Fitting a nanobody to a ribosome-associated heat shock protein

This site on the ribosome-associated heat shock protein of Paracoccus mixes nonpolar side chains with charges of both signs. A binder has to cover leucine and proline surfaces without stranding the nearby arginines and acids, which need either water or a polar partner. Every structure and binding outcome described here is computed, and none is measured.

The target sequence: MSDNGAALTIRLDRWLHHARLFRTRTLASEAISGGGIRLNSQPCRKPAQTVRPGDLVTVAAHGKVRTLRVLDLGERRGPAVQAAGLYEEIDP

The starting nanobody: QLQLVESGGGLVQAGGSMRLSCAASRNSIIDYVGWHRQAPGKQRELVAKIYRDHTSYADSVKGRFTISRDNTKNTVYLQMNSLKVEDTAVYYCAAPDYSSYKDYWGQGTQVTVSS

Here is the predicted structure of the unmutated complex.
Amino acid sequence: MSDNGAALTIRLDRWLHHARLFRTRTLASEAISGGGIRLNSQPCRKPAQTVRPGDLVTVAAHGKVRTLRVLDLGERRGPAVQAAGLYEEIDP
Amino acid sequence: QLQLVESGGGLVQAGGSMRLSCAASRNSIIDYVGWHRQAPGKQRELVAKIYRDHTSYADSVKGRFTISRDNTKNTVYLQMNSLKVEDTAVYYCAAPDYSSYKDYWGQGTQVTVSS
Repeated sequence: MSDNGAALTIRLDRWLHHARLFRTRTLASEAISGGGIRLNSQPCRKPAQTVRPGDLVTVAAHGKVRTLRVLDLGERRGPAVQAAGLYEEIDP
Repeated sequence: QLQLVESGGGLVQAGGSMRLSCAASRNSIIDYVGWHRQAPGKQRELVAKIYRDHTSYADSVKGRFTISRDNTKNTVYLQMNSLKVEDTAVYYCAAPDYSSYKDYWGQGTQVTVSS
């Protein structure tokens, strides 16, 4: 099922871009392929892997490891305040 | 197993209001629910979705439709105001099955908006 058909999920690389965790979708895709991302505690190297609200995403970037619970997928990459609302930080 | 049942549809005049309900068959709280609609000859489209207190809407319904949840009744609502003829469709609620690639879907409820 394509991302357009599922409606309830989107690609992980798109979500990372919507959430402003990476400046471009290409950078998000590269971070996934390069091993910087875990999804629900498992390594994820597939940028097209889908995510949904309730999933747990761990991002290892810029010398930090952040664990985020997906709250919303976002329709687009919006302003920073809206992007911060797409997830909640899980205490380290 | 988990079953979703939509209700509240019917005939309404343009400009009117209607509230749809999506009830789950289990005593489990459904965290993530989407309302979809399918008009004759059209593809099914997402209308609104809710996860906890986070909601989002298709552009075509923004400002007119409100999705909400009552966890004490394990029920999700879609309040539809300022209805247009273009809102005529069968409305479905859906929730993801996090243990598979499938979603649970209700059987749908018809909403008909007359001019």

Residues are numbered sequentially along each chain, without an antibody numbering scheme. All replacements are in the nanobody, whose binding loops are CDR1, CDR2 and CDR3, and target residues are always identified as such. Each design is made from, and compared with, the best one so far, called the parent.

At the start, Y32 and framework residue H36 rest against target L8, while Y51 and H54 meet target L71. P96 and Y98 lie against target R52. The nanobody's own R52 forms a salt bridge with target E88, close to the like charge of target R69.

1. Y32I+P96Y comes out behind in the prediction. In the parent, Y32 of CDR1 lies against target L8 and P53 and hydrogen-bonds to that leucine's backbone, while P96 of CDR3 meets target R52. Isoleucine cannot make that side-chain bond, and tyrosine is much bulkier than proline. The design cannot be placed reliably on the target, and either replacement could be responsible.

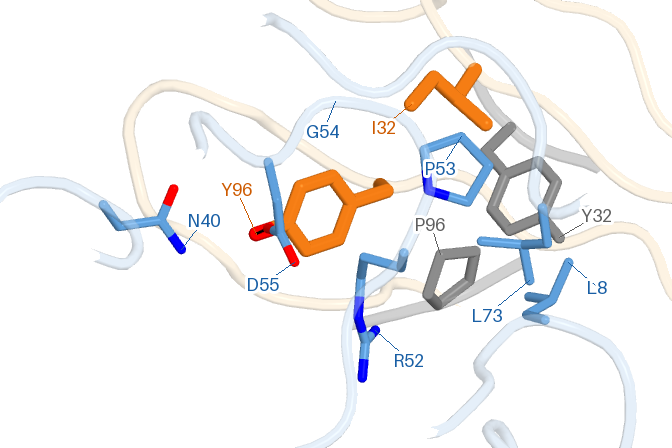
Y32I+P96Y, with old side chains in gray, new ones in orange, and target residues including L8, R52 and P53 in blue. Only one of the repeated predictions is pictured each time, with dashes for its possible hydrogen bonds; the text goes by what most predictions agree on, which may be fewer bonds.

2. P96L alone is predicted to weaken binding. Proline rests against target R52, whereas the leucine version has no dependable placement. Both side chains are nonpolar, so what is missing may be proline's compact ring or the restraint it puts on the loop's backbone.

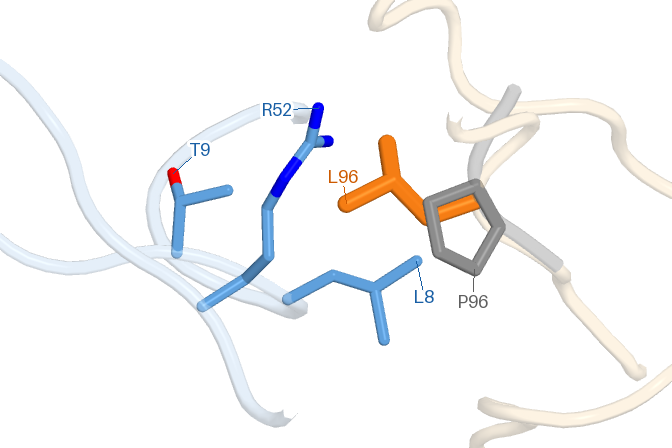
P96L beside target L8, T9 and R52.

3. With A94Y, the design falls behind the parent in the prediction. This CDR3 alanine only grazes target L8. A larger side chain could in principle cover more of that leucine, but the modelled complex becomes uncertain, perhaps because there is no room for a ring.

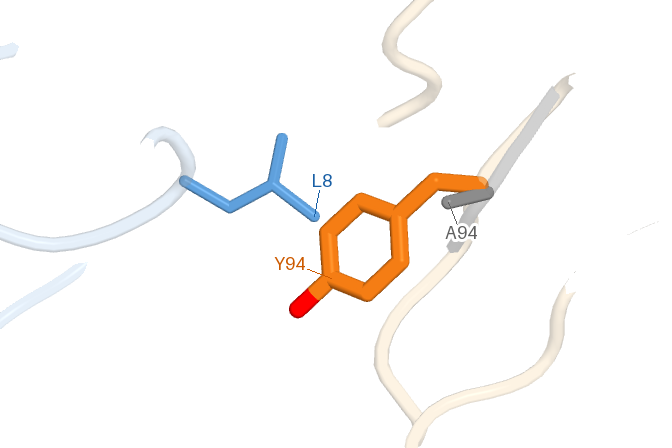
A94Y overlaid on the parent's pose, with target L8.

4. K49V weakens predicted binding. The CDR2 lysine makes only glancing contact with target A7, D72 and L73, yet the valine version finds no clear binding position. Lysine's reach, or its positive charge near target D72, may matter more than those light contacts suggest. The starting nanobody remains the parent.

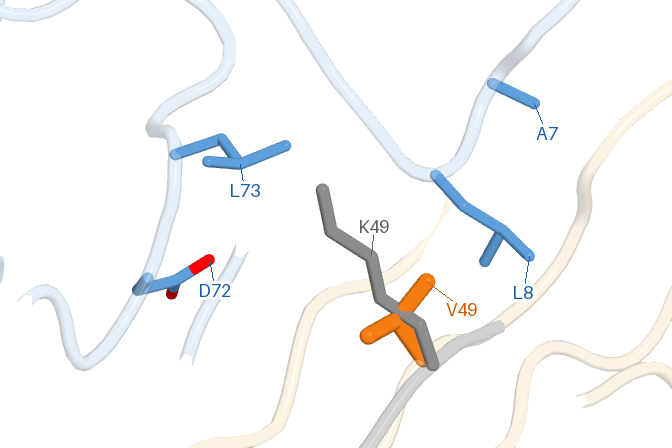
K49V overlaid on the parent's pose, with target A7, L8, D72 and L73.

5. D103P comes out ahead in the prediction and is carried forward. The CDR3 aspartate brushes target L8 and the proline merely brushes target G5, so the informative changes lie elsewhere. D31 gains a salt bridge with target R52, Y101 settles against target T50, and P96 shifts its packing from target R52 to target L8. Y98 loses a hydrogen bond to the backbone of target P53. Proline plausibly favors a loop shape that seats other residues better.

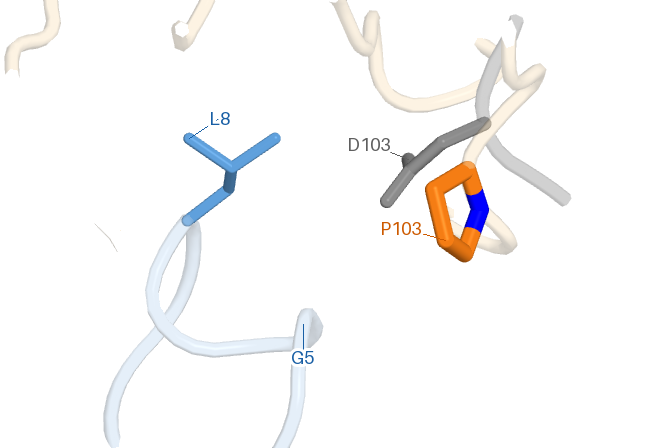
D103P with target G5 and L8.

6. Y98A+Y101R is predicted to strengthen binding, and this design becomes the parent. Y98 leans on target R52, whereas alanine makes no lasting contact. Y101 spreads over target T9, T50, V51 and R52 and hydrogen-bonds to target D55. Arginine instead forms a salt bridge with that aspartate and still lies against target R52, despite their like charges. P96 loosens from target L8. The salt bridge may offset the repulsion, but the gain cannot be assigned to either replacement alone.

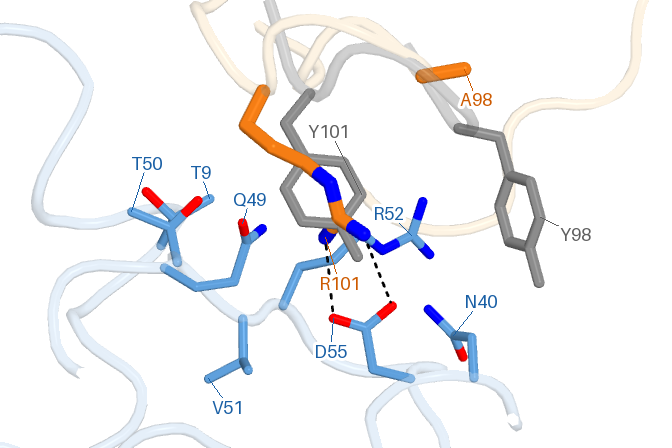
Y98A+Y101R among target residues including T50, R52 and D55.

7. S56L+P96A comes out far behind in the prediction. In the parent, S56 of CDR2 just reaches target D72, and P96 lightly touches target L8 and R52. The new design has no trustworthy arrangement on the target. Leucine may be a poor neighbor for an acid, and alanine may relax a loop that proline holds in shape.

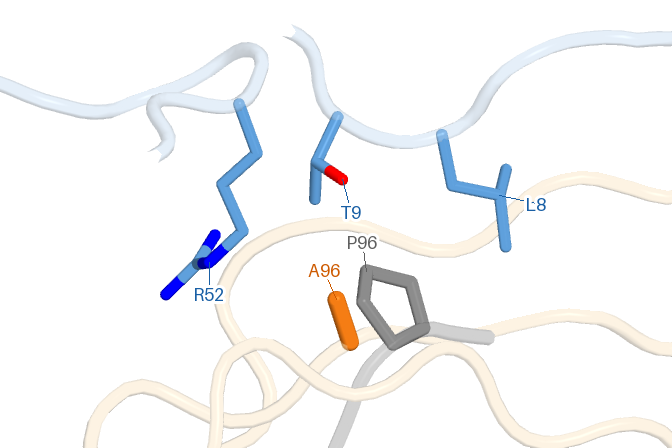
P96A with target L8, T9 and R52.

8. For H54L+P96Q, the prediction is weaker binding. Leucine covers target L71 as the CDR2 histidine does, and Q96 gains a hydrogen bond to target R52 through backbone. R101 acquires a hydrogen bond to the backbone of target T50 but stops packing against target R52. The added bonds may not repay the lost packing and proline restraint, although H54L could also contribute.

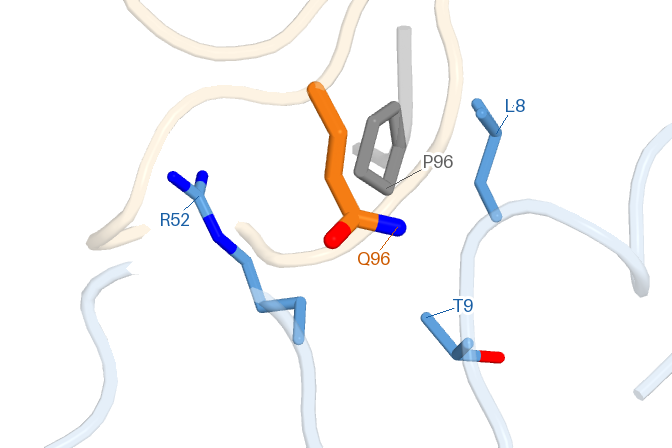
P96Q near target L8, T9 and R52.

9. Y51A+R101S is predicted to weaken binding greatly. The parent's Y51, in CDR2, covers target P53, G54 and L71, while R101 pairs with target D55. Shortening both side chains probably removes two separate supports, and no reliable complex emerges.

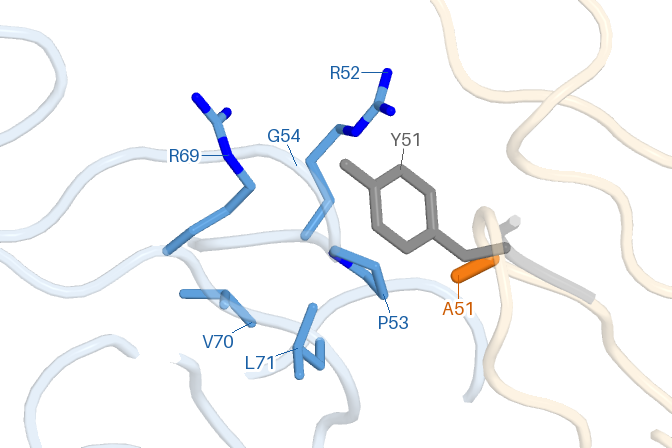
Y51A overlaid on the parent's pose, with target residues including P53, G54 and L71.

10. Y51L+R101S also lands far behind the parent in the prediction. Leucine offers more nonpolar surface than alanine, yet the nanobody's placement is again unresolved. A flat aromatic ring may suit target P53, G54 and L71 best. Because this design and the previous one share R101S, however, neither isolates the value of Y51.

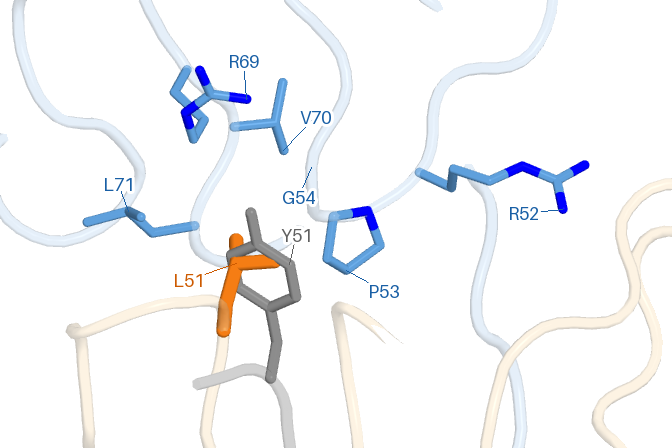
Y51L with target residues including P53, G54 and L71.

11. Y32I+H54L sharply weakens predicted binding. The parent's Y32 contacts target L8, R52 and P53 and bonds to the backbone of target L8, while H54 rests on target L71. The new contacts are too uncertain to read. Losing tyrosine's ring and hydroxyl is a plausible cause, though H54L has also appeared in a losing pair.

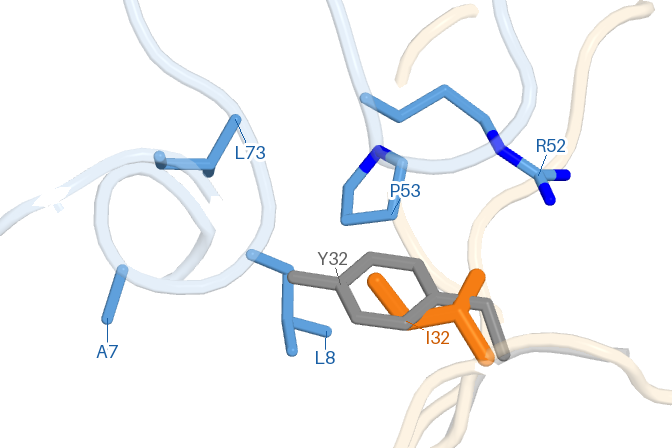
Y32I overlaid on the parent's pose, with target residues including L8, R52 and P53.

12. D31A puts the design far behind in the prediction. Alanine removes the CDR1 carboxylate that pairs with target R52, and the nanobody no longer has a well-defined position. As this is a single replacement, the loss belongs to position 31. The salt bridge may be especially useful with the positive R101 so near the same target arginine.

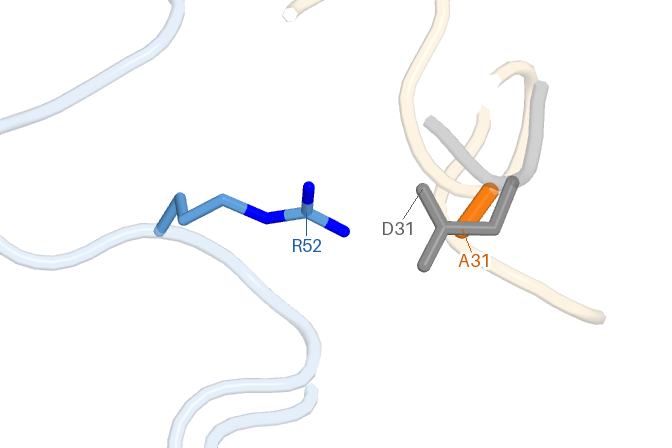
D31A overlaid on the parent's pose, with target R52.

13. S99R+R101Y leaves predicted binding about the same, so the parent is kept. Neither serine nor arginine at 99 holds a contact with the target. The restored tyrosine trades the salt bridge to target D55 for a hydrogen bond and again covers target T9, T50, V51 and R52. Unless S99R masks a difference, tyrosine and arginine serve comparably here, which cautions against crediting Y101R for the gain in design 6.

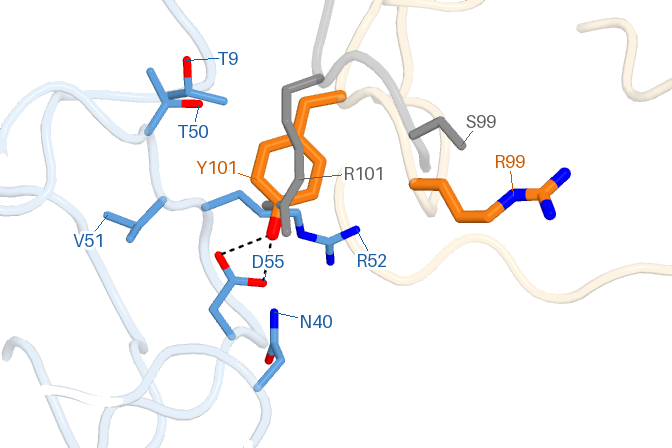
S99R+R101Y with target residues including T9, T50, R52 and D55.

14. R101N is predicted to weaken binding. Asparagine only skims target T50, giving up both the salt bridge to target D55 and the packing against target R52. P96 regains packing on that arginine, apparently without making up the loss. Asparagine may simply be too short.

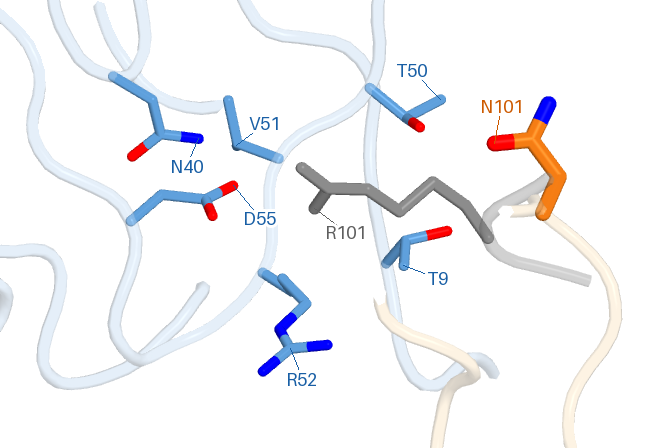
R101N with target residues including T50, R52 and D55.

15. R101Q likewise comes out behind in the prediction. Glutamine is longer than asparagine but keeps no stable contact, and P96 again settles on target R52. Since neutral tyrosine appears acceptable, lost charge is probably not the whole explanation. Arginine and tyrosine share enough reach for target D55 and a broad, flat group to lay against target R52.

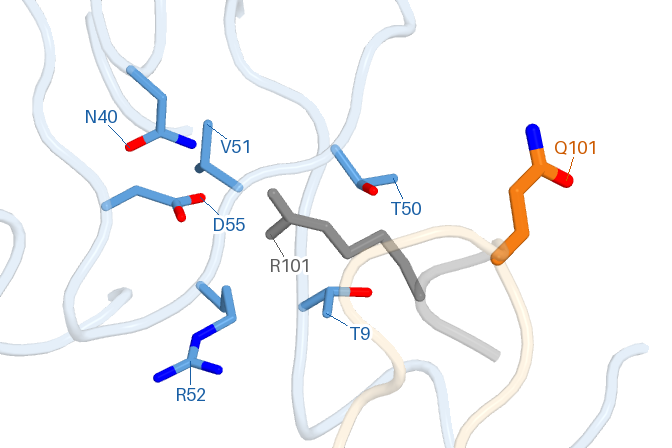
R101Q with target residues including T50, R52 and D55.

16. S56N+A58N is predicted to strengthen binding, and both CDR2 replacements are kept. Asparagine at 56 grazes target D72 just as serine does, and position 58 has no persistent contact before or after. These contacts do not explain the gain, and neither replacement is tested alone.

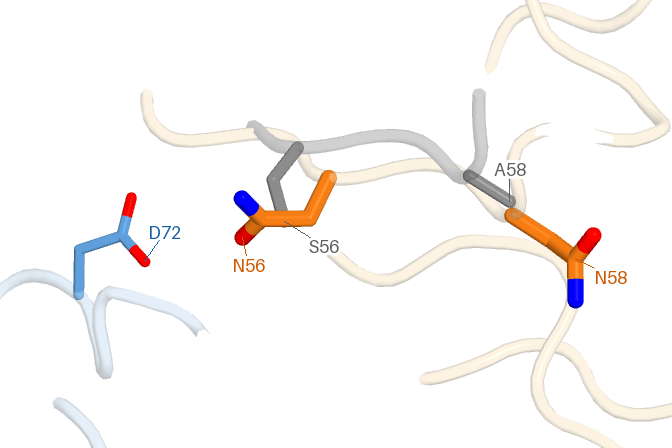
S56N+A58N with target D72.

The best design overall carries S56N+A58N+Y98A+Y101R+D103P: QLQLVESGGGLVQAGGSMRLSCAASRNSIIDYVGWHRQAPGKQRELVAKIYRDHTNYNDSVKGRFTISRDNTKNTVYLQMNSLKVEDTAVYYCAAPDASSRKPYWGQGTQVTVSS

It comes out far ahead of the starting nanobody in the prediction, although confidence in its modelled interface is only moderate.

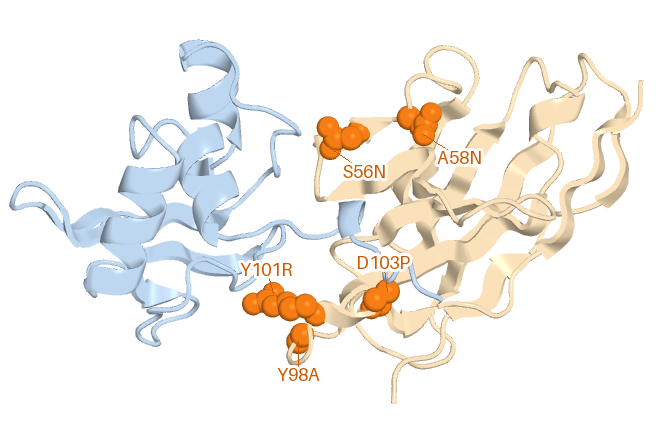
The whole final complex, with the target in pale blue, the nanobody in pale orange and side chains that differ from the start as orange spheres.

The predictions favor a binder that covers this target's nonpolar patches and pairs with its charges. In the final model, Y32, H36, K49 and P96 gather around target L8, while L46 rests on target A7 and K49 hydrogen-bonds to that alanine's backbone. Y32 and Y51 cover target P53, and Y51 and H54 cover target L71. Aromatic rings at 32 and 51 look worth keeping, though the evidence comes from paired replacements.

Among the charges, the predictions favor an acid at 31 facing target R52, and a long side chain at 101, arginine or probably tyrosine, reaching target D55. The nanobody's R52 retains its salt bridge to target E88, but is never varied. Prolines at 96 and 103 are favored, plausibly for shaping CDR3, as is the asparagine pair at 56 and 58. The predictions argue against removing the acid at 31, shortening K49 to valine, placing a bulky ring at 94, replacing P96, or putting an amide side chain at 101.